Mutating a nanobody against a Bacillaceae thioredoxin

The target, a thioredoxin from Bacillaceae: MSLNSWFDKGMTFGEYVDSMSVNKEQLQYIYNEVSIPEDTAQKLSSLKEKNWKVVALTADWCGDALLNVPVIQKMAEIANIDTRFLIRDENLELMDQYLTNGKSRSIPIFIFMDTEGKEVKVWGPRSEQVEGLVSEMKKDFPAKDDPNFQEKQTAVLKTIRETFVENKALWSSVIESVEQKFLS

The starting binder, a nanobody of 122 residues: QVQLQESGGGLVQAGDSLRLSCTTSGSTSSIEFMGWFRQAPGEEREFGASIFWDGSTNYADSVKGRFTISRDNAKNTVYLQMNSLKAEDTAVYYCAALLWDSDDIFIGTRYWGQGTQVTVSS

Predicted complex (target, then binder):
Amino acid sequence: MSLNSWFDKGMTFGEYVDSMSVNKEQLQYIYNEVSIPEDTAQKLSSLKEKNWKVVALTADWCGDALLNVPVIQKMAEIANIDTRFLIRDENLELMDQYLTNGKSRSIPIFIFMDTEGKEVKVWGPRSEQVEGLVSEMKKDFPAKDDPNFQEKQTAVLKTIRETFVENKALWSSVIESVEQKFLS
Amino acid sequence: QVQLQESGGGLVQAGDSLRLSCTTSGSTSSIEFMGWFRQAPGEEREFGASIFWDGSTNYADSVKGRFTISRDNAKNTVYLQMNSLKAEDTAVYYCAALLWDSDDIFIGTRYWGQGTQVTVSS
């Protein structure tokens, strides 16, 4: 199946948001509140003539998707990049072509293509700054044999999600990472 | 690594009540939430109700006030109490669980049961 065919299968951003069973309000908050710096917006506007499209592999439960989908959607709107969203678990044939480190079905993954459906850029799942934060917070995870493992894991994951929603420096790190990917 | 088994489906009349059960087995220690989804013939699967590890619940507008999700941790079972059933509630009801990957805390896997048929006759 071509990337154009995968794109055509995907939901629009509005359809994706409507389909969400978790994290919906937090995603909408980030989308509404993120502000793309003027100099970045000018650079993104230079991409309008390329007529890129993007298909993203995502899921509503994913904290990285909660952060990155709304930020990148806002950037894509400025760049006139048409966006579509695929649920990872329903599209494993595509997901397994875009494994992180050749092993992990990490999401979100954004697959940018030209009008002929040829891959031009791939971004995800995280900016370097967010990866550093996640690696540090993983040190707080309980041992798997901890009698309170689920309680402690849930608390760490909740804290990470709250940080993604509240810490706008992380939003800026996503903007910078995506800008660098587009202009490299 | 987790198995989900639904029970309690059947044929009922409009206005009746029905209780679905979903029992989990296997590696259940990393379940973030469990829920019920439903799929009518020719339609997309839609969210019905969910219950998170911390006990919080969510409901789709179409079932809010009529359906109640609950959990019995001692039995590893989640229930969906469906009251005031309508013909439009006719669907296959799927139990679902989200589990976090033990090695990558942001990678989840959603597991599904095989579904149980609920048919509401008018």
């Amino acid at each position: 199946m071509s990337l154009n065919s995968w794109f055509d299968k995907g939901m629009t951003f509005g359809e994706y948001v409507d389909s969400m069973s978790v994290n919906k309000e937090q995603l909408q908050y980030i989308y509404n509140e993120v502000s793309i710096p003027e100099d970045t917006a000018q650079k993104l506007s230079s991409l309008k003539e390329k007529n890129w499209k993007v298909v993203a592999l995502t899921a509503d439960w994913c904290g990285d998707a909660l952060l990155n989908v709304p930020v990148i959607q806002k950037m894509a709107e400025i760049a006139n990049i048409d966006t579509r969203f695929l649920i990872r678990d329903e599209n494993l044939e595509l997901m397994d072509q875009y494994l992180t480190n050749g092993k992990s079905r990490s999401i979100p993954i954004f697959i940018f293509m030209d009008t002929e459906g040829k891959e031009v850029k791939v971004w995800g799942p995280r900016s370097e700054q967010v990866e550093g934060l996640v690696s540090e917070m993983k040190k707080d995870f309980p041992a798997k044999d901890d009698p309170n493992f689920q309680e402690k894991q849930t608390a760490v994951l909740k804290t990470i999600r709250e940080t993604f929603v509240e810490n706008k420096a992380l939003w800026s790190s996503v903007i910078e990472s995506v800008e660098q990917k587009f202009l490299s | 690594q987790v198995q989900l088994q639904e029970s309690g489906g059947g044929l009922v009349q409009a206005g009746d009540s029905l209780r679905l059960s979903c029992t989990t087995s296997g590696s259940t220690s990393s379940i973030e939430f469990m829920g019920w989804f439903r799929q009518a013939p020719g339609e997309e699967r839609e969210f019905g109700a969910s219950i998170f590890w911390d006990g919080s619940t969510n409901y789709a507008d179409s079932v809010k006030g009529r359906f109640t999700i609950s959990r019995d941790n001692a039995k590893n079972t989640v229930y969906l109490q469906m009251n005031s059933l309508k013909a439009e509630d006719t669907a296959v009801y799927y139990c679902a669980a989200l589990l976090w990957d033990s090695d990558d805390i942001f990678i989840g896997t959603r597991y599904w049961g095989q579904g149980t048929q609920v048919t509401v006759s008018s």

The site combines target loops, around Ser21, Trp61 and Ser106, with a largely helical region from Val134 to Phe164. The binder's CDR3 lays hydrophobic side chains across both parts and forms salt bridges with target Asp60 and Lys144. CDR1 and CDR2 meet target Val22 and the helix carrying Gln150 and Arg161. Numbering is sequential along each chain, not an antibody scheme.

All structures and binding changes here are computational predictions, not measurements. Each mutant is made from the reference, the best design so far, and compared with it.

1. Phenylalanine 106 to leucine alters a CDR3 residue that rests against target Val134, Leu157 and Ile160. Against the reference, predicted binding is equivalent, so phenylalanine stays. Leucine touches target Lys138 instead, which suggests that a smaller hydrophobic group can find other support here.

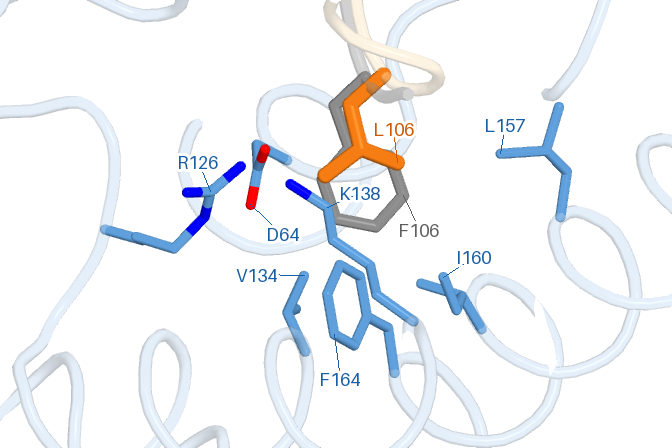
Phenylalanine 106 to leucine near target Val134, Lys138, Leu157 and Ile160, with the old side chain gray, the new one orange and target residues blue. Here and below, any dashes link polar atoms that lie close in one sampled model; the text goes by what most predictions agree on, which may be fewer bonds.

2. Arginine 110 to glycine changes the CDR3 residue that forms a salt bridge with target Asp60. In terms of predicted binding, the mutant is inferior to the reference and is dropped. The model cannot place it reliably on the target. Loss of the charge pair is a likely cause, and glycine may also loosen the loop.

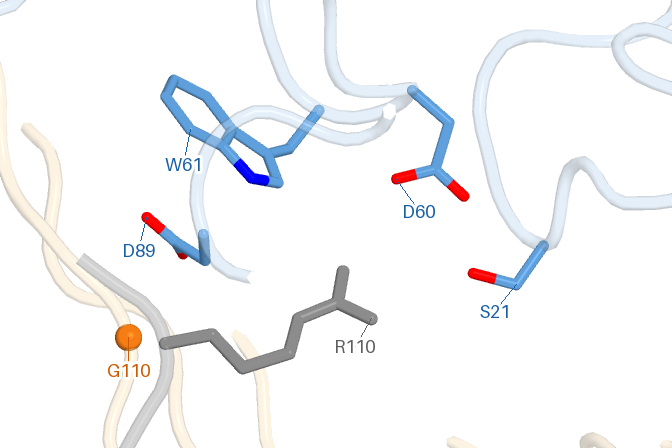
Arginine 110 to glycine, laid onto the reference pose, with target Ser21, Asp60, Trp61 and Asp89.

3. Isoleucine 105 to tyrosine replaces a CDR3 side chain lying against target Lys138 and Phe141. The model expects binding to hold, and the reference stands. Tyrosine meets target Phe141 and Phe149, while binder Asn58 gains a hydrogen bond to the backbone of target Ser21. The new contacts seem worth about as much as the old.

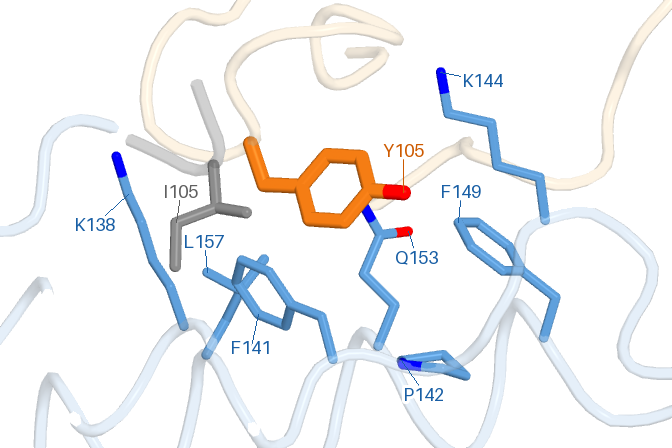
Isoleucine 105 to tyrosine, with target Lys138, Phe141 and Phe149.

4. Glycine 108 to asparagine adds a side chain where the CDR3 backbone hydrogen-bonds to target Arg88. The complex is predicted to form less readily, so glycine stays. No dependable pose emerges. The loop may lack room for a side chain, or need backbone angles that glycine adopts most easily.

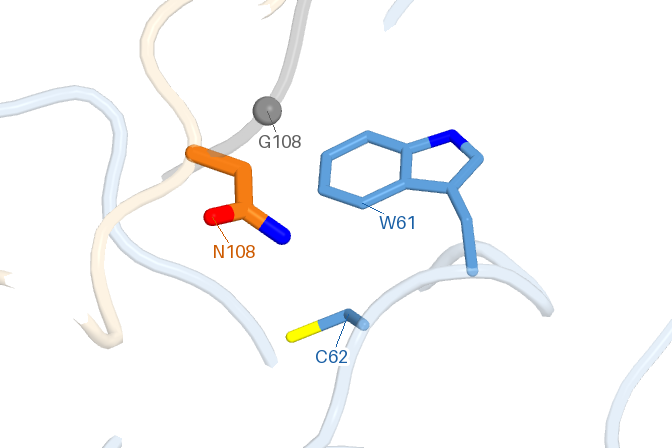
Glycine 108 to asparagine, with target Trp61 and Cys62.

5. Isoleucine 107 to tyrosine comes with threonine 109 to arginine, both in CDR3. The isoleucine contacts target Arg105 and Ser106, and the threonine grazes target Arg88 and Asp89. When both are introduced, the modelled complex is about as tight, and neither is kept. Tyrosine lies against target Trp61, Ser106 and Ile107 and hydrogen-bonds to that serine, while arginine only brushes target Asp89. Binder Ile105 loses contact with target Lys138, perhaps offsetting the gains.

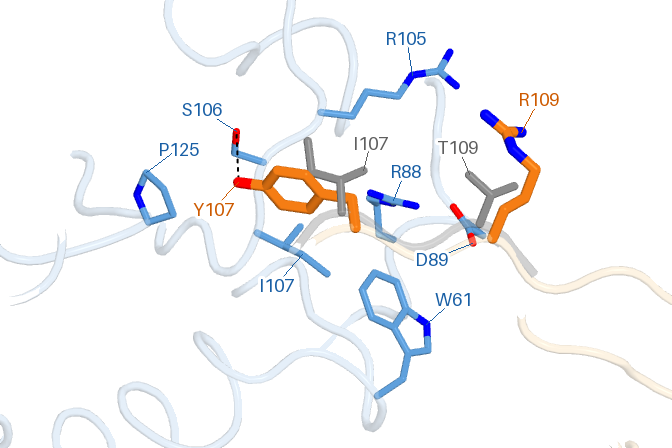
Isoleucine 107 to tyrosine and threonine 109 to arginine, with target Trp61, Asp89, Ser106 and Ile107.

6. Serine 102 to tyrosine is paired with glycine 108 to phenylalanine in CDR3. The serine just reaches target Lys144, and the glycine backbone bonds to target Arg88. With these mutations, the binder is predicted to bind less tightly, and both are dropped. Its placement is uncertain. Mutant 4 casts suspicion on position 108, but the two effects are not separated here.

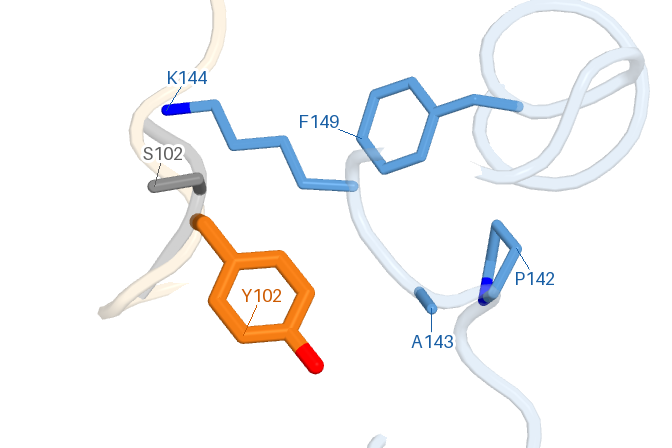
Serine 102 to tyrosine, with target Pro142, Lys144 and Phe149.

7. Serine 29 to leucine in CDR1 accompanies phenylalanine 52 to arginine in CDR2. The serine skims target Gln150, and the phenylalanine sits on target Val22. Against the reference, predicted binding is far better, and this mutant becomes the reference. Arginine keeps the valine contact and hydrogen-bonds to target Asn23, despite the nearby positive charge of target Arg161. Leucine has no stable partner, but binder Ser30 now touches target Gln150 and bonds to target Gln153. The added hydrogen bonds plausibly help, though neither mutation can take sole credit.

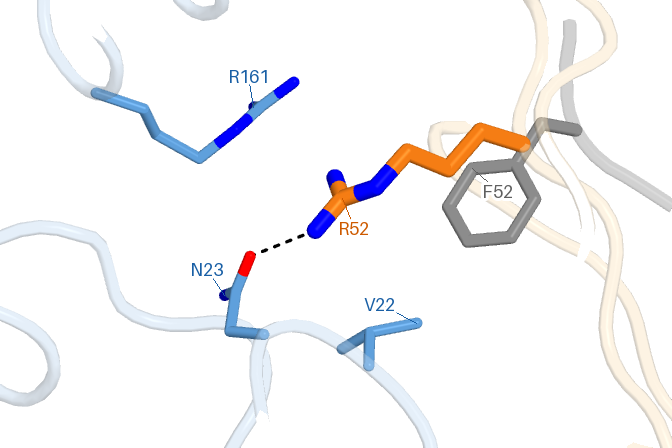
Phenylalanine 52 to arginine, with target Val22, Asn23 and Arg161.

8. Serine 30 to glutamate and isoleucine 31 to valine change CDR1 neighbors. The serine engages target Gln150 and Gln153, and the isoleucine backbone bonds to the first of these. In predicted binding, the mutant is far inferior and is discarded. Valine keeps the backbone bond, but glutamate merely grazes target Phe149 and Gln150. Binder Asp104 also loses a hydrogen bond to target Ser104, and binder Phe106 leaves target Leu157. A longer, charged residue may fit poorly at position 30, although valine could share the blame.

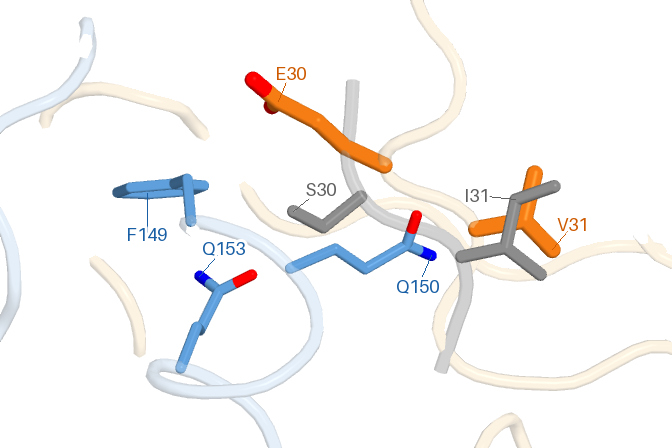
Serine 30 to glutamate and isoleucine 31 to valine, with target Phe149, Gln150 and Gln153.

9. Arginine 52 to aspartate comes with glycine 108 to histidine. The arginine contacts target Val22 and Asn23, and the glycine bonds to target Arg88. The model expects binding to fall steeply, so the reference stands. There is no trustworthy pose to inspect. An acid might seem suited to nearby target Arg161, but any benefit is apparently outweighed by its short reach, the loss of glycine, or both.

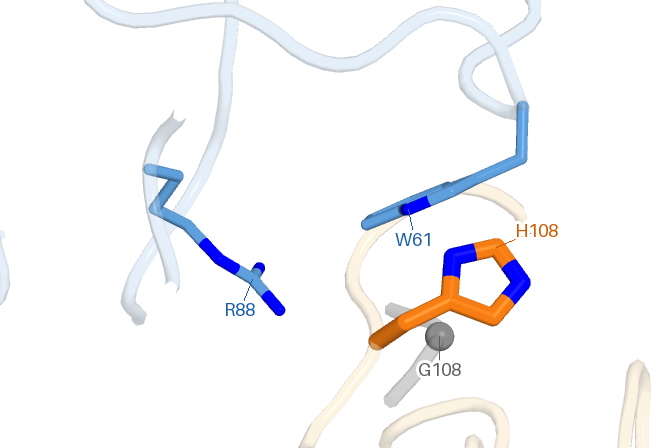
Glycine 108 to histidine, with target Trp61 and Arg88.

10. Leucine 98 to glutamate changes a CDR3 residue resting on target Trp61. The complex is predicted to form far less readily, and the mutation is dropped. The model finds no convincing arrangement. Burying a carboxylate against tryptophan, near the negative charge of target Asp60, is probably costly.

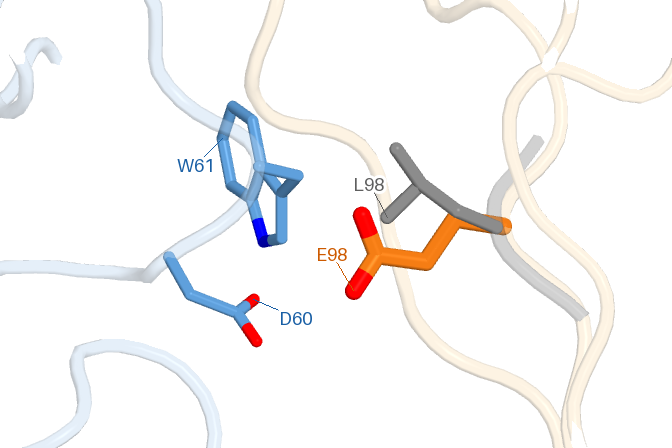
Leucine 98 to glutamate, laid onto the reference pose, with target Asp60 and Trp61.

11. Leucine 98 to valine alters the same contact with target Trp61. When it is introduced, the modelled complex is tighter, and valine joins the reference. It still rests on the tryptophan. Binder Arg52 now lies against target Arg161, which loses its salt bridge to binder Glu32. Taken with mutant 10, this suggests a preference for a compact nonpolar group, though the contacts do not clearly explain the gain.

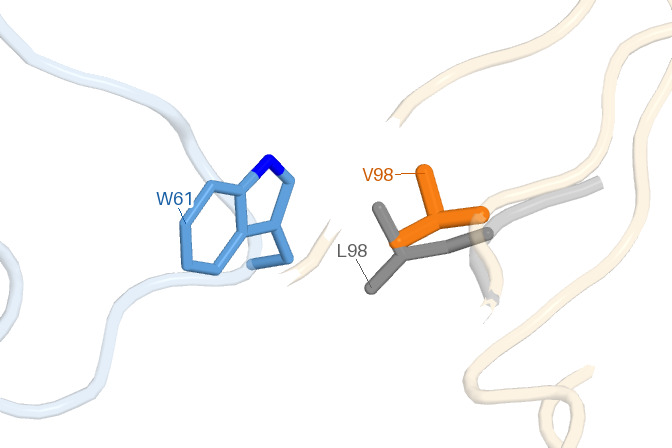
Leucine 98 to valine, with target Trp61.

12. Isoleucine 107 to glutamine replaces a residue that, in this reference, only brushes target Trp61, Arg88 and Ser104 through Ser106. With glutamine, the binder is predicted to bind more tightly, and the mutation is carried forward. The new residue contacts target Ser106 and hydrogen-bonds to the backbone of target Ile107. An amide suits exposed backbone, and this seems to outweigh the contacts lost between binder Arg52 and target Val22 and between binder Trp100 and target Gln153.

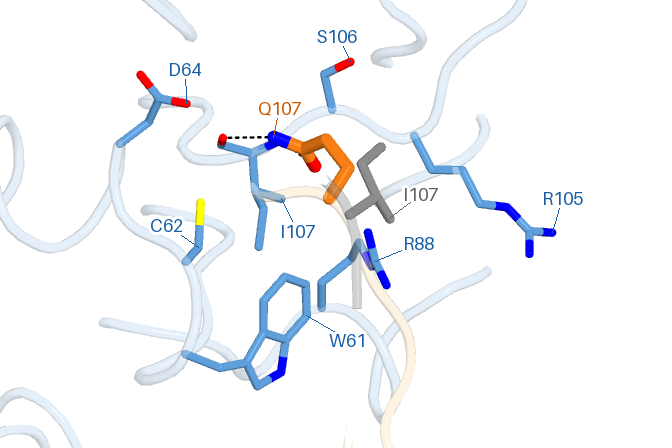
Isoleucine 107 to glutamine, with target Trp61, Arg88, Ser106 and Ile107.

13. Arginine 52 to asparagine changes the residue that bonds to target Asn23 and lies against target Arg161. In predicted binding, the mutant is far inferior, so arginine stays. Asparagine rests on target Val22 instead. Binder Glu32 gains target Trp61 and Arg161 as partners, and binder Trp53 gains target Lys158, but binder Ser30, Ile31 and Trp53 all lose contacts with target Gln150. Asparagine is probably too short to span this gap without the neighboring loops shifting.

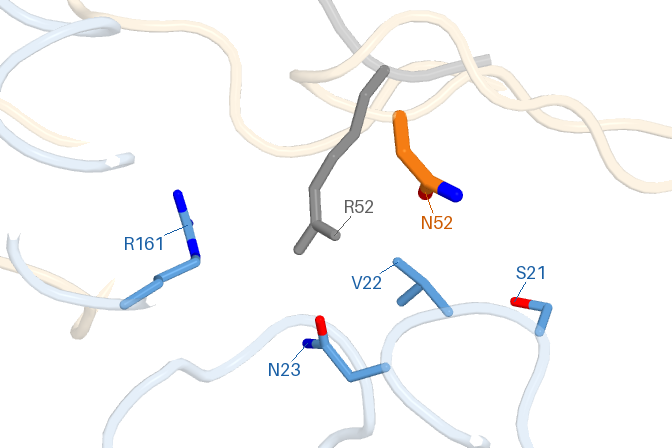
Arginine 52 to asparagine, with target Val22, Asn23 and Arg161.

14. Serine 30 to asparagine is combined with phenylalanine 33 to isoleucine in CDR1. The serine contacts target Gln150 and Gln153, and the phenylalanine meets target Val22 and Trp61. The model expects binding to rise, and both mutations enter the reference. Asparagine keeps the hydrogen bond to target Gln153, and isoleucine keeps both nonpolar contacts. Binder Leu29 settles against target Gln150, taking over the backbone bond from binder Ile31, and binder Glu32 regains its salt bridge with target Arg161. The pair may seat CDR1 better as a whole.

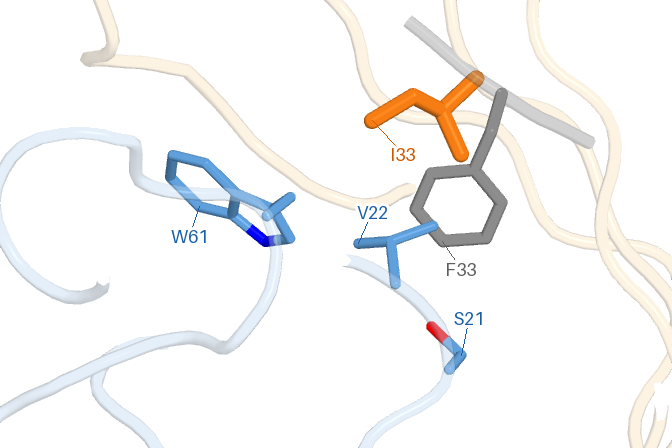
Phenylalanine 33 to isoleucine, with target Ser21, Val22 and Trp61.

15. Asparagine 58 to serine in CDR2 accompanies tryptophan 100 to methionine in CDR3. The asparagine skims target Ser21, Val22 and Glu25, and the tryptophan lies against target Trp61 and Leu157. The complex is predicted to form about as readily, so neither is kept. Serine grazes target Ser21, and methionine retains both of the tryptophan's partners, suggesting that a ring is not essential. Contacts with target Gln150 shift from binder Leu29 to binder Asn30 and Ile31, and binder Glu32 loses its salt bridge.

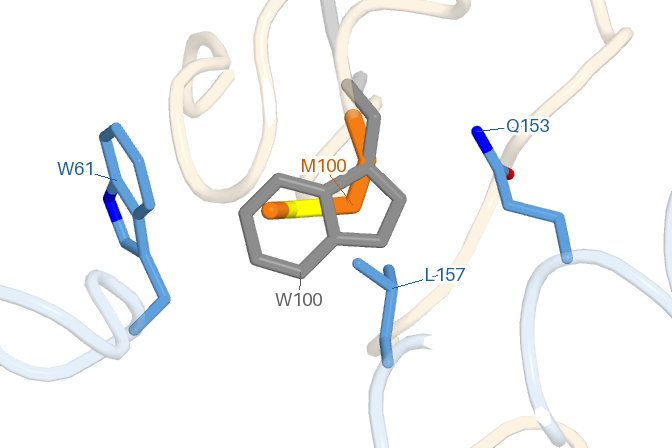
Tryptophan 100 to methionine, with target Trp61, Gln153 and Leu157.

16. Serine 102 to phenylalanine changes a CDR3 residue in light contact with target Lys144. When it is introduced, predicted binding is essentially no different, and serine stays. The ring lies on target Lys144 and Phe149, while binder Phe106 loses contact with target Cys62, perhaps an even trade. This tolerance of a ring further implicates position 108 in mutant 6.

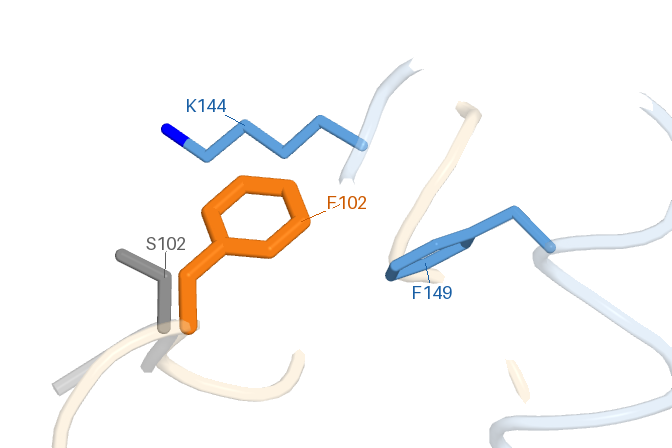
Serine 102 to phenylalanine, with target Lys144 and Phe149.

17. Arginine 52 to tyrosine comes with serine 56 to aspartate in CDR2. The arginine bonds to target Asn23 near target Arg161, and the serine has no consistent partner. With both mutations, the binder is predicted to bind about as tightly, and the reference stands. Tyrosine spans target Val22 and Arg161, aspartate forms a salt bridge with target Lys158, and binder Trp53 trades target Thr154 for Glu151. Together, the new contacts may make up for the lost hydrogen bond.

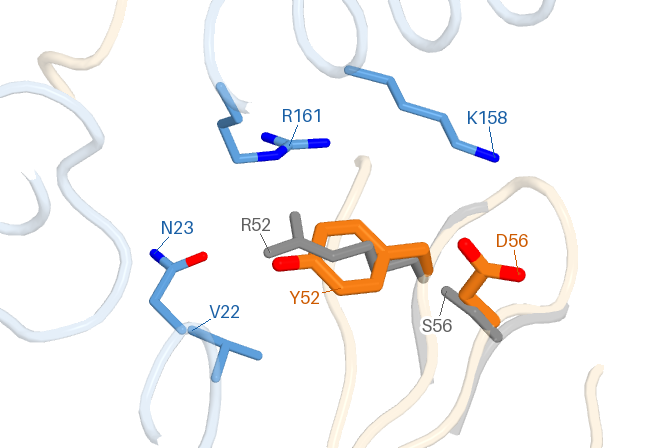
Arginine 52 to tyrosine and serine 56 to aspartate, with target Val22, Asn23, Lys158 and Arg161.

The best design overall is mutant 14, which carries the new residues Leu29, Asn30, Ile33, Arg52, Val98 and Gln107. It is predicted to bind far better than the start, and its interface is modelled with confidence.

Its sequence: QVQLQESGGGLVQAGDSLRLSCTTSGSTLNIEIMGWFRQAPGEEREFGASIRWDGSTNYADSVKGRFTISRDNAKNTVYLQMNSLKAEDTAVYYCAAVLWDSDDIFQGTRYWGQGTQVTVSS

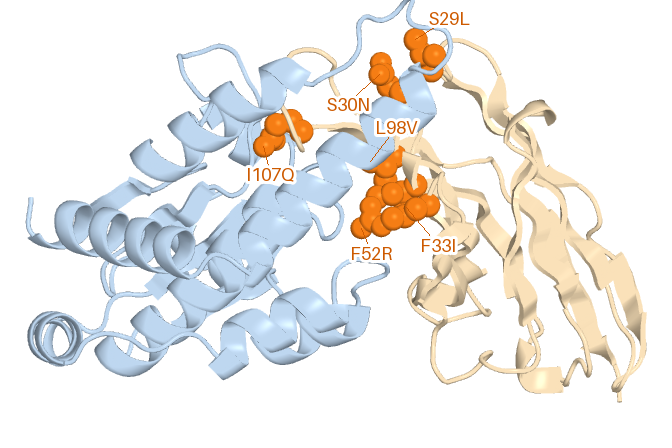
The whole final complex, with the target pale blue, the binder pale orange and the side chains that differ from the start as orange spheres.

For this target, the predictions favor a nonpolar core surrounded by well-placed polar contacts. Binder Ile33, Val98 and Trp100 cover target Trp61, while binder Ile105 and Phe106 occupy the helical surface around target Leu157. Position 98 does best with a compact hydrophobic residue. Positions 100, 105 and 106 tolerate the other largely nonpolar side chains tried, without gain.

Around that core, the predictions favor glutamine at binder position 107 to reach the target backbone, glycine at 108 beside target Arg88, and arginine at 110 to pair with target Asp60. Binder position 52 appears to need reach, from arginine or from tyrosine accompanied by Asp56. A small, neutral polar residue at 30 seems to suit target Gln153.

The predictions argue against replacing binder Gly108, removing the side chain at 110, shortening residue 52, or placing an acid at 98 and possibly 30. Added aromatic rings at 102, 105 or 107 can make new contacts, but none of the mutants carrying them improves predicted binding.